The target is DifB, a bacterial protein. The site considered here combines strands and loops with a small stretch of helix, and the binder was a nanobody of 116 residues.

Target sequence: MSAPADAADQLRAFGLTYPEAHLKSPWPGHADLAVKDKTFAYVSAAGEPFSLSCKLPFTGPEAREMSFVQPTGYGLGKSGWVTASWPDDVADPMAMFRAWIDESYRAQAPKKLVALAPAFAG

Starting nanobody: QLQLVESGGGLVQAGGSMRLSCAASGSIFSSVMGWHRQAPGKQRELVAAINPEGTNYDDSVKGRFTISRDNTKNTVYLQMNSLKVEDTAVYYCARRRSITSRKDYWGQGTQVTVSS

Co-folded model of the target and the binder:
């Protein structure tokens, strides 16, 4: 099953609701989610195959058991990052990926900003 | 297109040092950069990387190899100290625009041979 055409943009929009979340654009057409000087989600560009990378200190070990999930390359996997493609057999991939973005934000943001984020309701 | 050119390889005795350079034809600012190596009959493996979290090293080279970047020269370096025969390989510089990109740019490689 292919990702919805706007899945990446929807996840970026969701991530931007977090305190002081903003986009980092290292290249034209690429926009990753950041807070202060740290990235909390790498999100595929429009027109590229779906890919999401998040830092998952709590759910990462279970996530890595899924067929569509791998440790993030270029050494980031050692720091708790995982990378997902679009799953074939998950009922609500967007809900799962929003939970990943929430966990990653809370791992990367300063504690005072985390305290301002609303509780994640799923 | 972006080109990567490795240099600095050659023959060195075990225990010696060598510095590899990887010159990019364009800006490497904010890029994810890595050095990989491939020994005969083996798969290409990541040796060292510069990523947004910092630098990362394969366990077999920790404490001996150092990756660094000079953004003004668009060049990435690999300083290799305390070289072992097991470090003999072709070393490749690699670049990825974004962690989510599936496109890596590779150099043609430089041979490092460590003699006992």
């Amino acid at each position: 099953m292919s990702a919805p055409a706007d899945a990446a943009d929807q996840l970026r929009a969701f991530g931007l609701t977090y305190p002081e979340a903003h986009l980092k654009s290292p290249w034209p057409g690429h926009a990753d989610l950041a807070v202060k000087d740290k990235t909390f989600a790498y999100v595929s560009a429009a027109g590229e195959p779906f890919s999401l990378s998040c830092k998952l200190p709590f759910t990462g070990p279970e996530a890595r058991e899924m067929s569509f999930v791998q440790p993030t390359g270029y050494g980031l996997g050692k720091s708790g990052w995982v990378t997902a493609s679009w799953p074939d057999d998950v009922a609500d991939p967007m809900a799962m990926f929003r939970a990943w973005i929430d966990e990653s934000y809370r791992a990367q943001a300063p504690k005072k900003l985390v305290a301002l984020a609303p509780a994640f309701a799923g | 297109q972006l080109q990567l050119v490795e240099s600095g390889g050659g023959l060195v005795q075990a225990g010696g040092s060598m510095r590899l350079s990887c010159a990019a034809s364009g800006s490497i600012f904010s890029s994810v950069m890595g050095w990989h190596r491939q020994a005969p009959g083996k798969q290409r493996e990541l040796v060292a990387a510069i990523n947004p979290e910092g630098t990362n090293y394969d366990d077999s080279v920790k404490g001996r190899f150092t990756i660094s970047r000079d953004n003004t020269k668009n060049t990435v370096y690999l300083q290799m100290n305390s070289l072992k025969v097991e470090d003999t390989a072709v070393y490749y510089c690699a670049r990825r625009r974004s962690i989510t990109s599936r496109k890596d740019y590779w150099g043609q490689g430089t041979q490092v041979t460590v003699s006992s």

All structures and binding outcomes below were predicted by computer modelling, and none was measured experimentally. Numbering runs sequentially along each chain, without an antibody numbering scheme, and residues belong to the nanobody unless marked as the target's.

At the start, V32, H36, L46, A49 and R96 surrounded target Y74, and D104 hydrogen-bonded to it. CDR2 lay against target G75 and L76, while CDR3 reached target W27, H30 and Y42. Each variant was made from, and compared with, the best design so far, called the template.

## Variant 1

A94->L + R96->I ranked far worse than the starting design. In CDR3, A94 had grazed target Y74 and R96 had rested against it. The variant could not be placed reliably on the target, so there were no new contacts to explain the result.

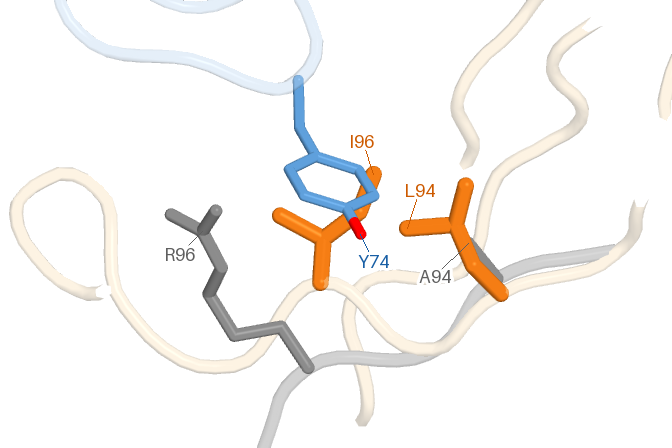
R96->I and A94->L, laid onto the earlier pose, with old side chains in gray, new ones in orange and target Y74 in blue. The close-ups each come from a single predicted structure, whose polar contacts are dashed; the description keeps to bonds found in a majority of the models.

## Variant 2

F29->Y + T100->S was computed to be favorable and became the template. Neither ring at position 29 made steady contact. S100 stayed against target Y42 and V43 and gained hydrogen bonds to the target V43 backbone and, through its own backbone, to target S51. Shedding threonine's methyl group may have let CDR3 settle closer, although Y29 could also have contributed.

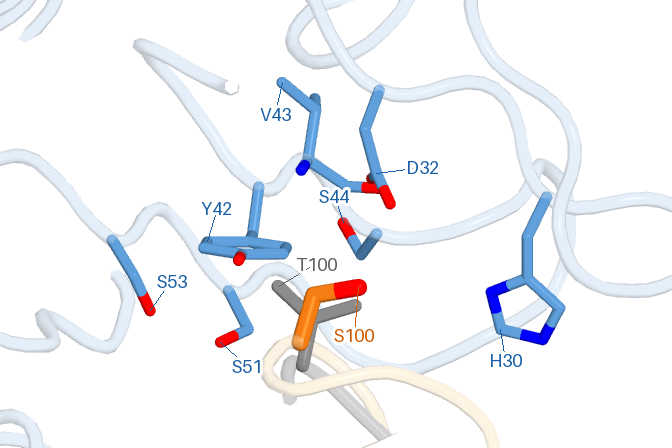
T100->S beside target Y42, V43 and S51.

## Variant 3

N51->F + S100->T was predicted to be very harmful. F51 still touched target L76 but could not reproduce asparagine's hydrogen bond to the target Y74 backbone, and T100 lost both of serine's hydrogen bonds. Either replacement could have been responsible.

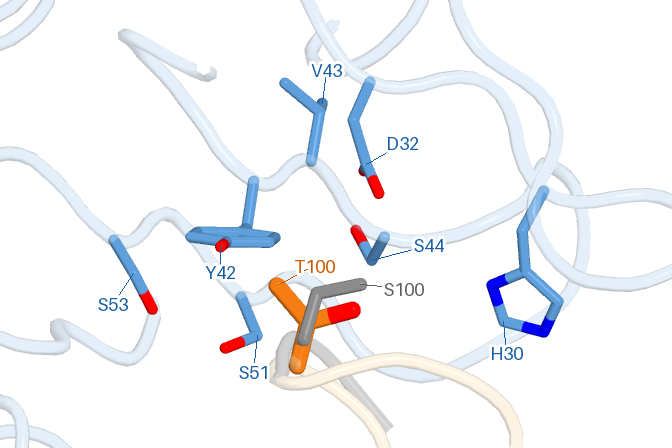
S100->T with target Y42, V43 and S51.

## Variant 4

N51->L + S98->H ranked about level with the template and was not kept. H98 reached beyond target H30 to touch target Y42 and hydrogen-bond to target D32. L51 lost the bond to the target Y74 backbone, but N56 took it up. The richer contacts at position 98 brought no net advantage.

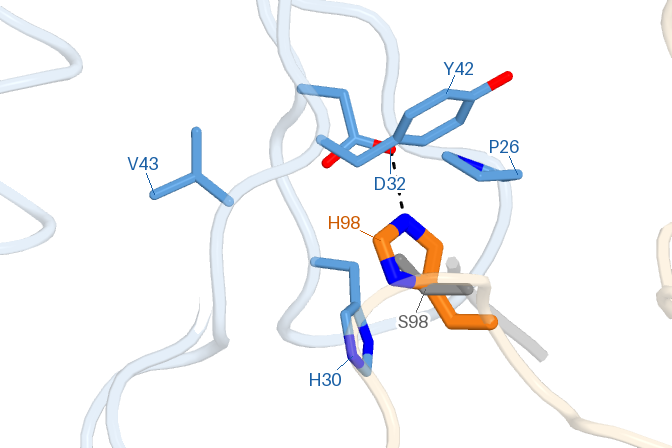
S98->H near target H30, D32 and Y42.

## Variant 5

M33->A + A94->V + R102->N ranked better, and all three replacements were carried forward. Where R102 had only brushed the target, N102 hydrogen-bonded to target E48. V94 lay against target Y74, perhaps filling the space better than alanine, while position 33 stayed peripheral. Elsewhere, Y29 gained contact with target W27. The individual contributions could not be separated.

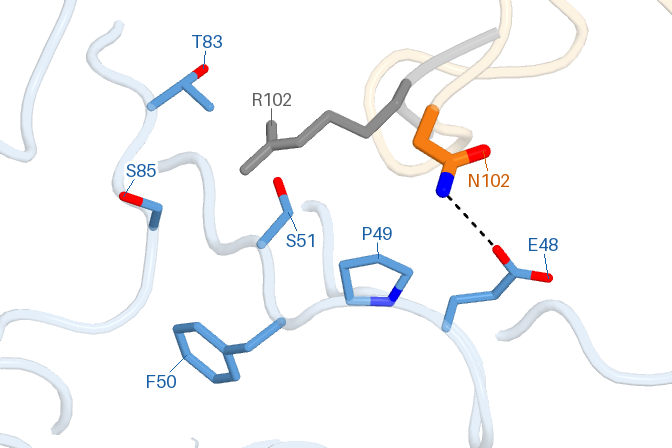
R102->N near target E48, F50 and S85.

## Variant 6

V32->L + N56->D was predicted to be harmless but no improvement, so the template stayed. Leucine preserved the contact with target Y74, and D56 added a salt bridge to target K78 while remaining on target G75. Exposed charge pairs often barely repay the cost of displacing water, which may have applied here.

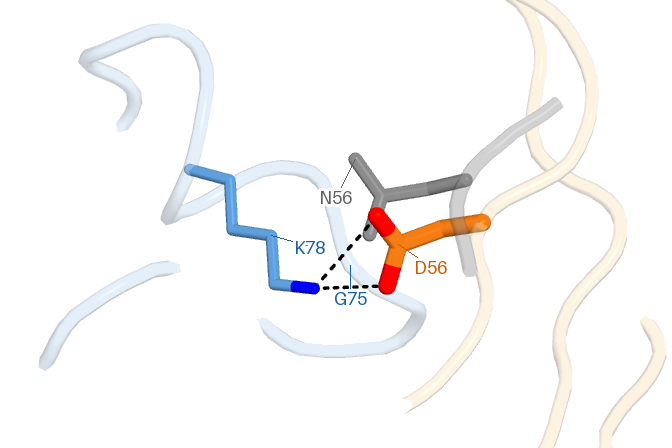
N56->D beside target G75 and K78.

## Variant 7

V32->I + S100->T was expected to give a weaker binder. I32 touched target Y74 as valine had, whereas T100 lacked the hydrogen bonds that serine made to target H30 and D32 in this template. That loss suggested a cost at position 100, without clearing I32.

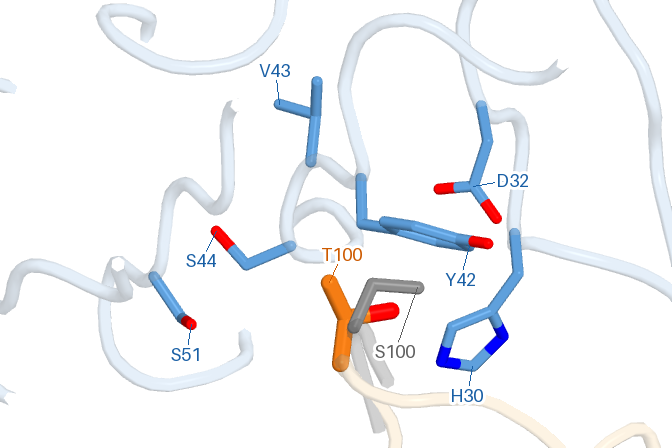
S100->T among target H30, D32, Y42 and V43.

## Variant 8

R96->M + I99->H was computed to be strongly unfavorable. I99 had nestled among target Y42, T72, Y74 and L76. Histidine gave up the last two and hydrogen-bonded to target S53. M96 retained contact with target Y74, but the whole nanobody shifted. A polar ring may have been a poor match for the largely hydrophobic surface around position 99.

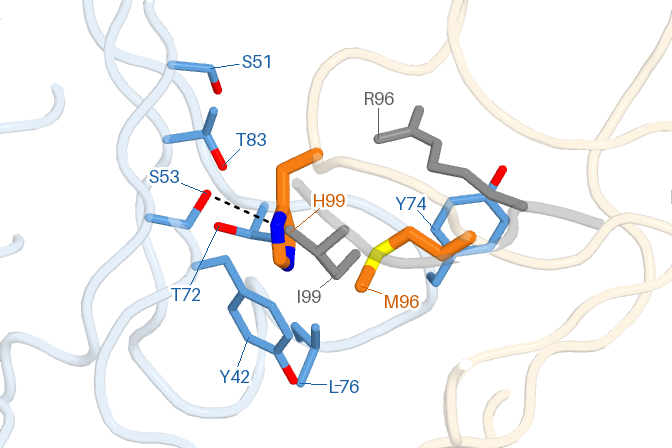
I99->H and R96->M with target Y42, S53, Y74 and L76.

## Variant 9

R97->L + S100->T + N102->L ranked far worse. L97 stayed on target W27, but T100 lost the hydrogen bonds to target H30 and D32, and L102 exchanged a bond to target E48 for contact with target P49. Added nonpolar surface apparently did not compensate along this polar stretch of the site.

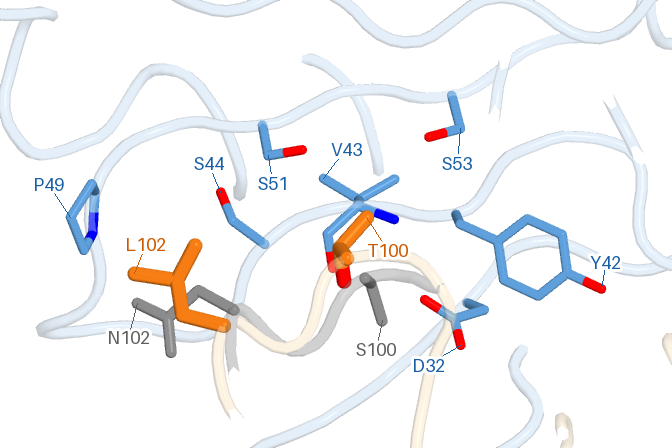
S100->T and N102->L near target D32, Y42 and P49.

## Variant 10

Y29->F + E53->D left the ranking essentially unchanged and was set aside. E53 had formed a salt bridge with target K55, whereas the shorter D53 paired with target K24 and hydrogen-bonded to target T39. Meanwhile N51 lost its hold on target Y74 and L76, and F29 kept target W27 but not target P26. Gains and losses may have cancelled.

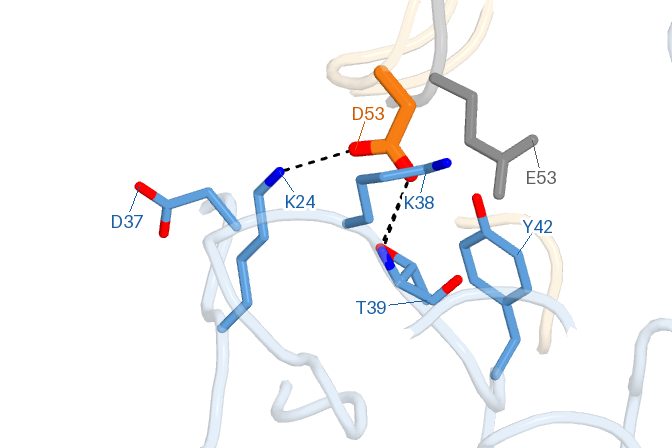
E53->D near target K24 and T39, with the old binder laid onto the new pose.

## Variant 11

V32->I + A49->W was expected to make a much weaker binder. Both positions still touched target Y74, and W49 added a hydrogen bond to its backbone and contact with target G75. However, N56 came away from target G75 and Y57 from target K78, suggesting that the bulky indole displaced its CDR2 neighbors.

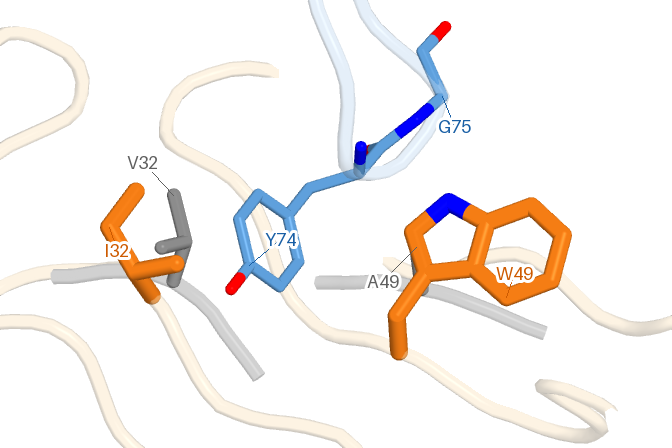
A49->W and V32->I beside target Y74 and G75.

## Variant 12

Y29->W + P52->E was computed to be neutral and was not adopted. Proline had only skimmed target Y42, while E52 formed a salt bridge with target K24 and hydrogen bonds to target T39 and Y42. W29 lost contact with target W27. That loss, or the loss of proline's rigidity, may have offset the new bonds.

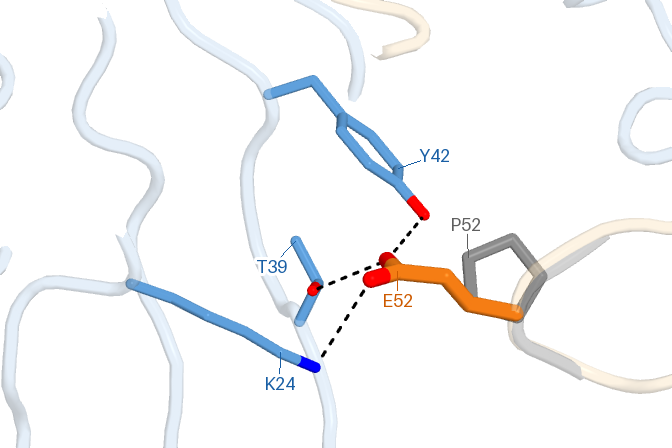
P52->E with target K24, T39 and Y42.

## Variant 13

V94->M + R97->K + I99->F was predicted to be severely harmful. All three positions kept their target partners, and K97 even gained a backbone hydrogen bond to target W27, so the contacts explained little. A49 did lose touch with target Y74, possibly because the larger M94 and F99 crowded that ring.

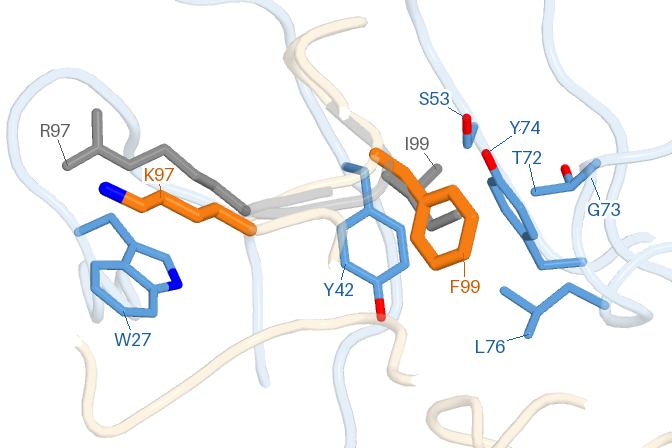
I99->F and R97->K with target W27, Y42, Y74 and L76.

## Variant 14

N51->I + E53->D was predicted to be helpful and became the template. The pose shifted, with D53 again engaging target K24 and T39. I51 rested on target L76, and N56 took over the hydrogen bond to the target Y74 backbone. D53 had brought no gain alongside F29 in variant 10, where N51 lost its contacts, so isoleucine may have suited this arrangement better.

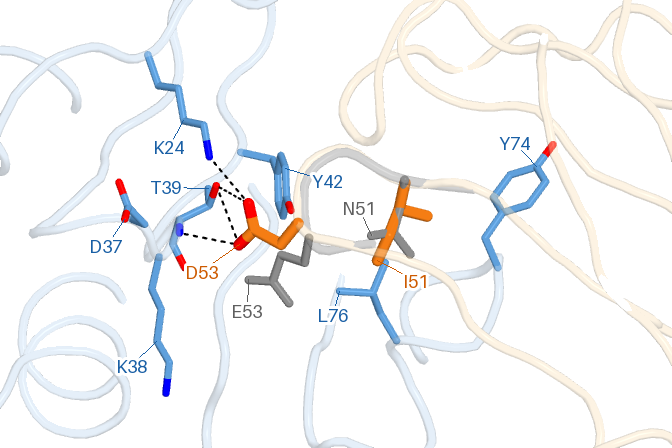
E53->D and N51->I near target K24, T39 and L76, with the old binder laid onto the new pose.

## Variant 15

S101->G + D104->L ranked far below the new template. No dependable pose emerged. S101 had been marginal to the interface, but D104 had hydrogen-bonded to target Y74, which a leucine side chain cannot do. Glycine may also have made CDR3 too flexible.

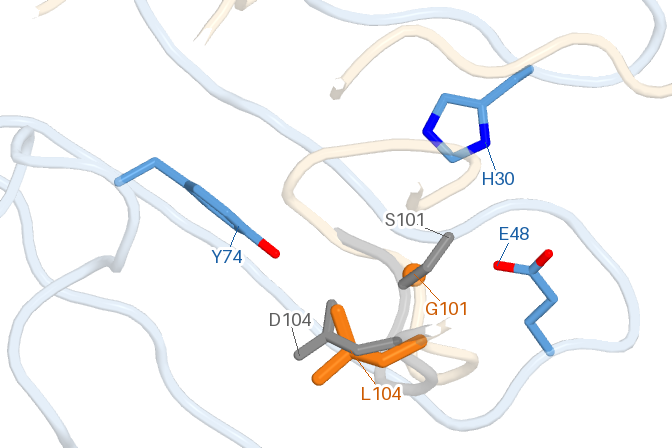
D104->L and S101->G with target H30, E48 and Y74.

## Variant 16

Y29->I + I51->F was computed to be unfavorable. I29 remained on target W27, and F51 touched target Y74 as well as target L76. Yet P52 left target Y42 and D53 lost its salt bridge to target K24, as though the larger ring had pushed CDR2 out of place.

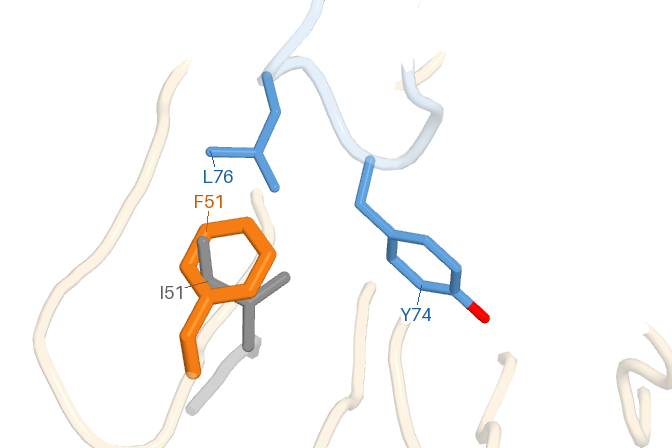
I51->F beside target Y74 and L76.

## Variant 17

With V32->I + D53->E + N102->L, a much weaker binder was expected. E53 kept the hydrogen bonds to target T39 but lost the salt bridge to target K24, suggesting that length mattered as well as charge. I32 stayed on target Y74 while H36 came off it, and L102 lay against target P49 and S51. No single cause could be isolated.

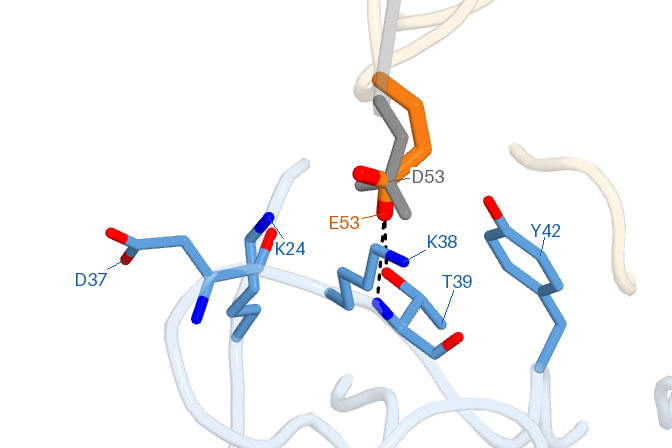
D53->E near target K24 and T39.

## Variant 18

I51->F + V94->A + R97->L ranked much worse. F51 again touched target Y74 and L76, A94 remained on target Y74, and L97 leaned on target W27. As in variant 16, P52 parted from target Y42 and D53 from target K24, and this time a hydrogen bond to target T39 also went. The repetition supported the inference that phenylalanine disturbed CDR2.

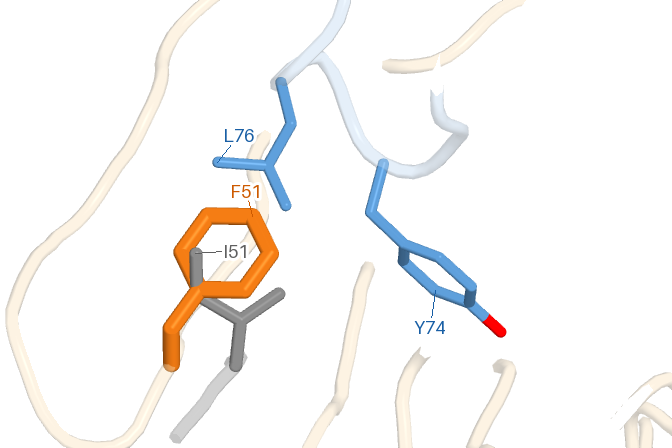
I51->F with target Y74 and L76.

## What the target wants

The best design was variant 14, which ranked far better than the start and carried F29->Y + M33->A + N51->I + E53->D + A94->V + T100->S + R102->N. Its interface was predicted with confidence.

Final nanobody: QLQLVESGGGLVQAGGSMRLSCAASGSIYSSVAGWHRQAPGKQRELVAAIIPDGTNYDDSVKGRFTISRDNTKNTVYLQMNSLKVEDTAVYYCVRRRSISSNKDYWGQGTQVTVSS

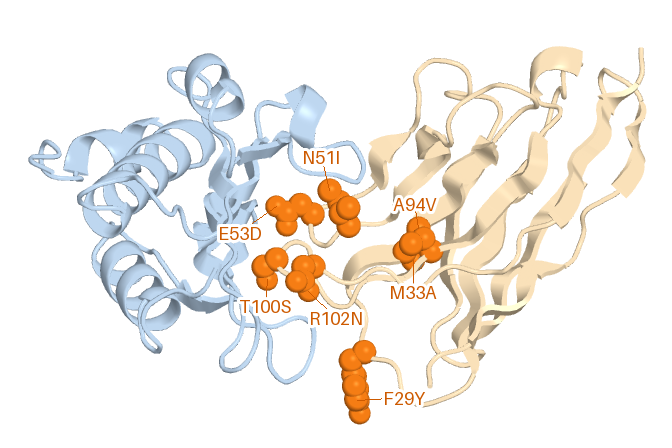
The final complex, with the target in pale blue, the binder in pale orange and side chains that differ from the start as orange spheres.

Because every variant combined replacements, preferences at single positions remain inferences. The predictions favored enclosing target Y74 with V32, H36, L46, A49, V94 and R96, with D104 supplying a hydrogen bond. In CDR2, they favored an aliphatic I51 on target L76 together with a short acid, D53, facing target K24 and T39, while N56 bonded to the target backbone. In CDR3, they favored an aliphatic I99 against target Y42 and L76 and a small, polar S100 beside target V43 and S51. At the edge, Y29 covered target W27, and other aromatic rings appeared tolerable there.

The predictions disfavored variants with extra bulk around target Y74 and L76, such as W49, F51, L94, M94 or F99, and those carrying I32, H99, T100 or L102 or replacing R96, R97 or D104. Additional polar contacts at positions 52, 56 and 98 came with no net gain. Overall, they favored modestly sized side chains that fitted their own places while leaving neighboring contacts intact.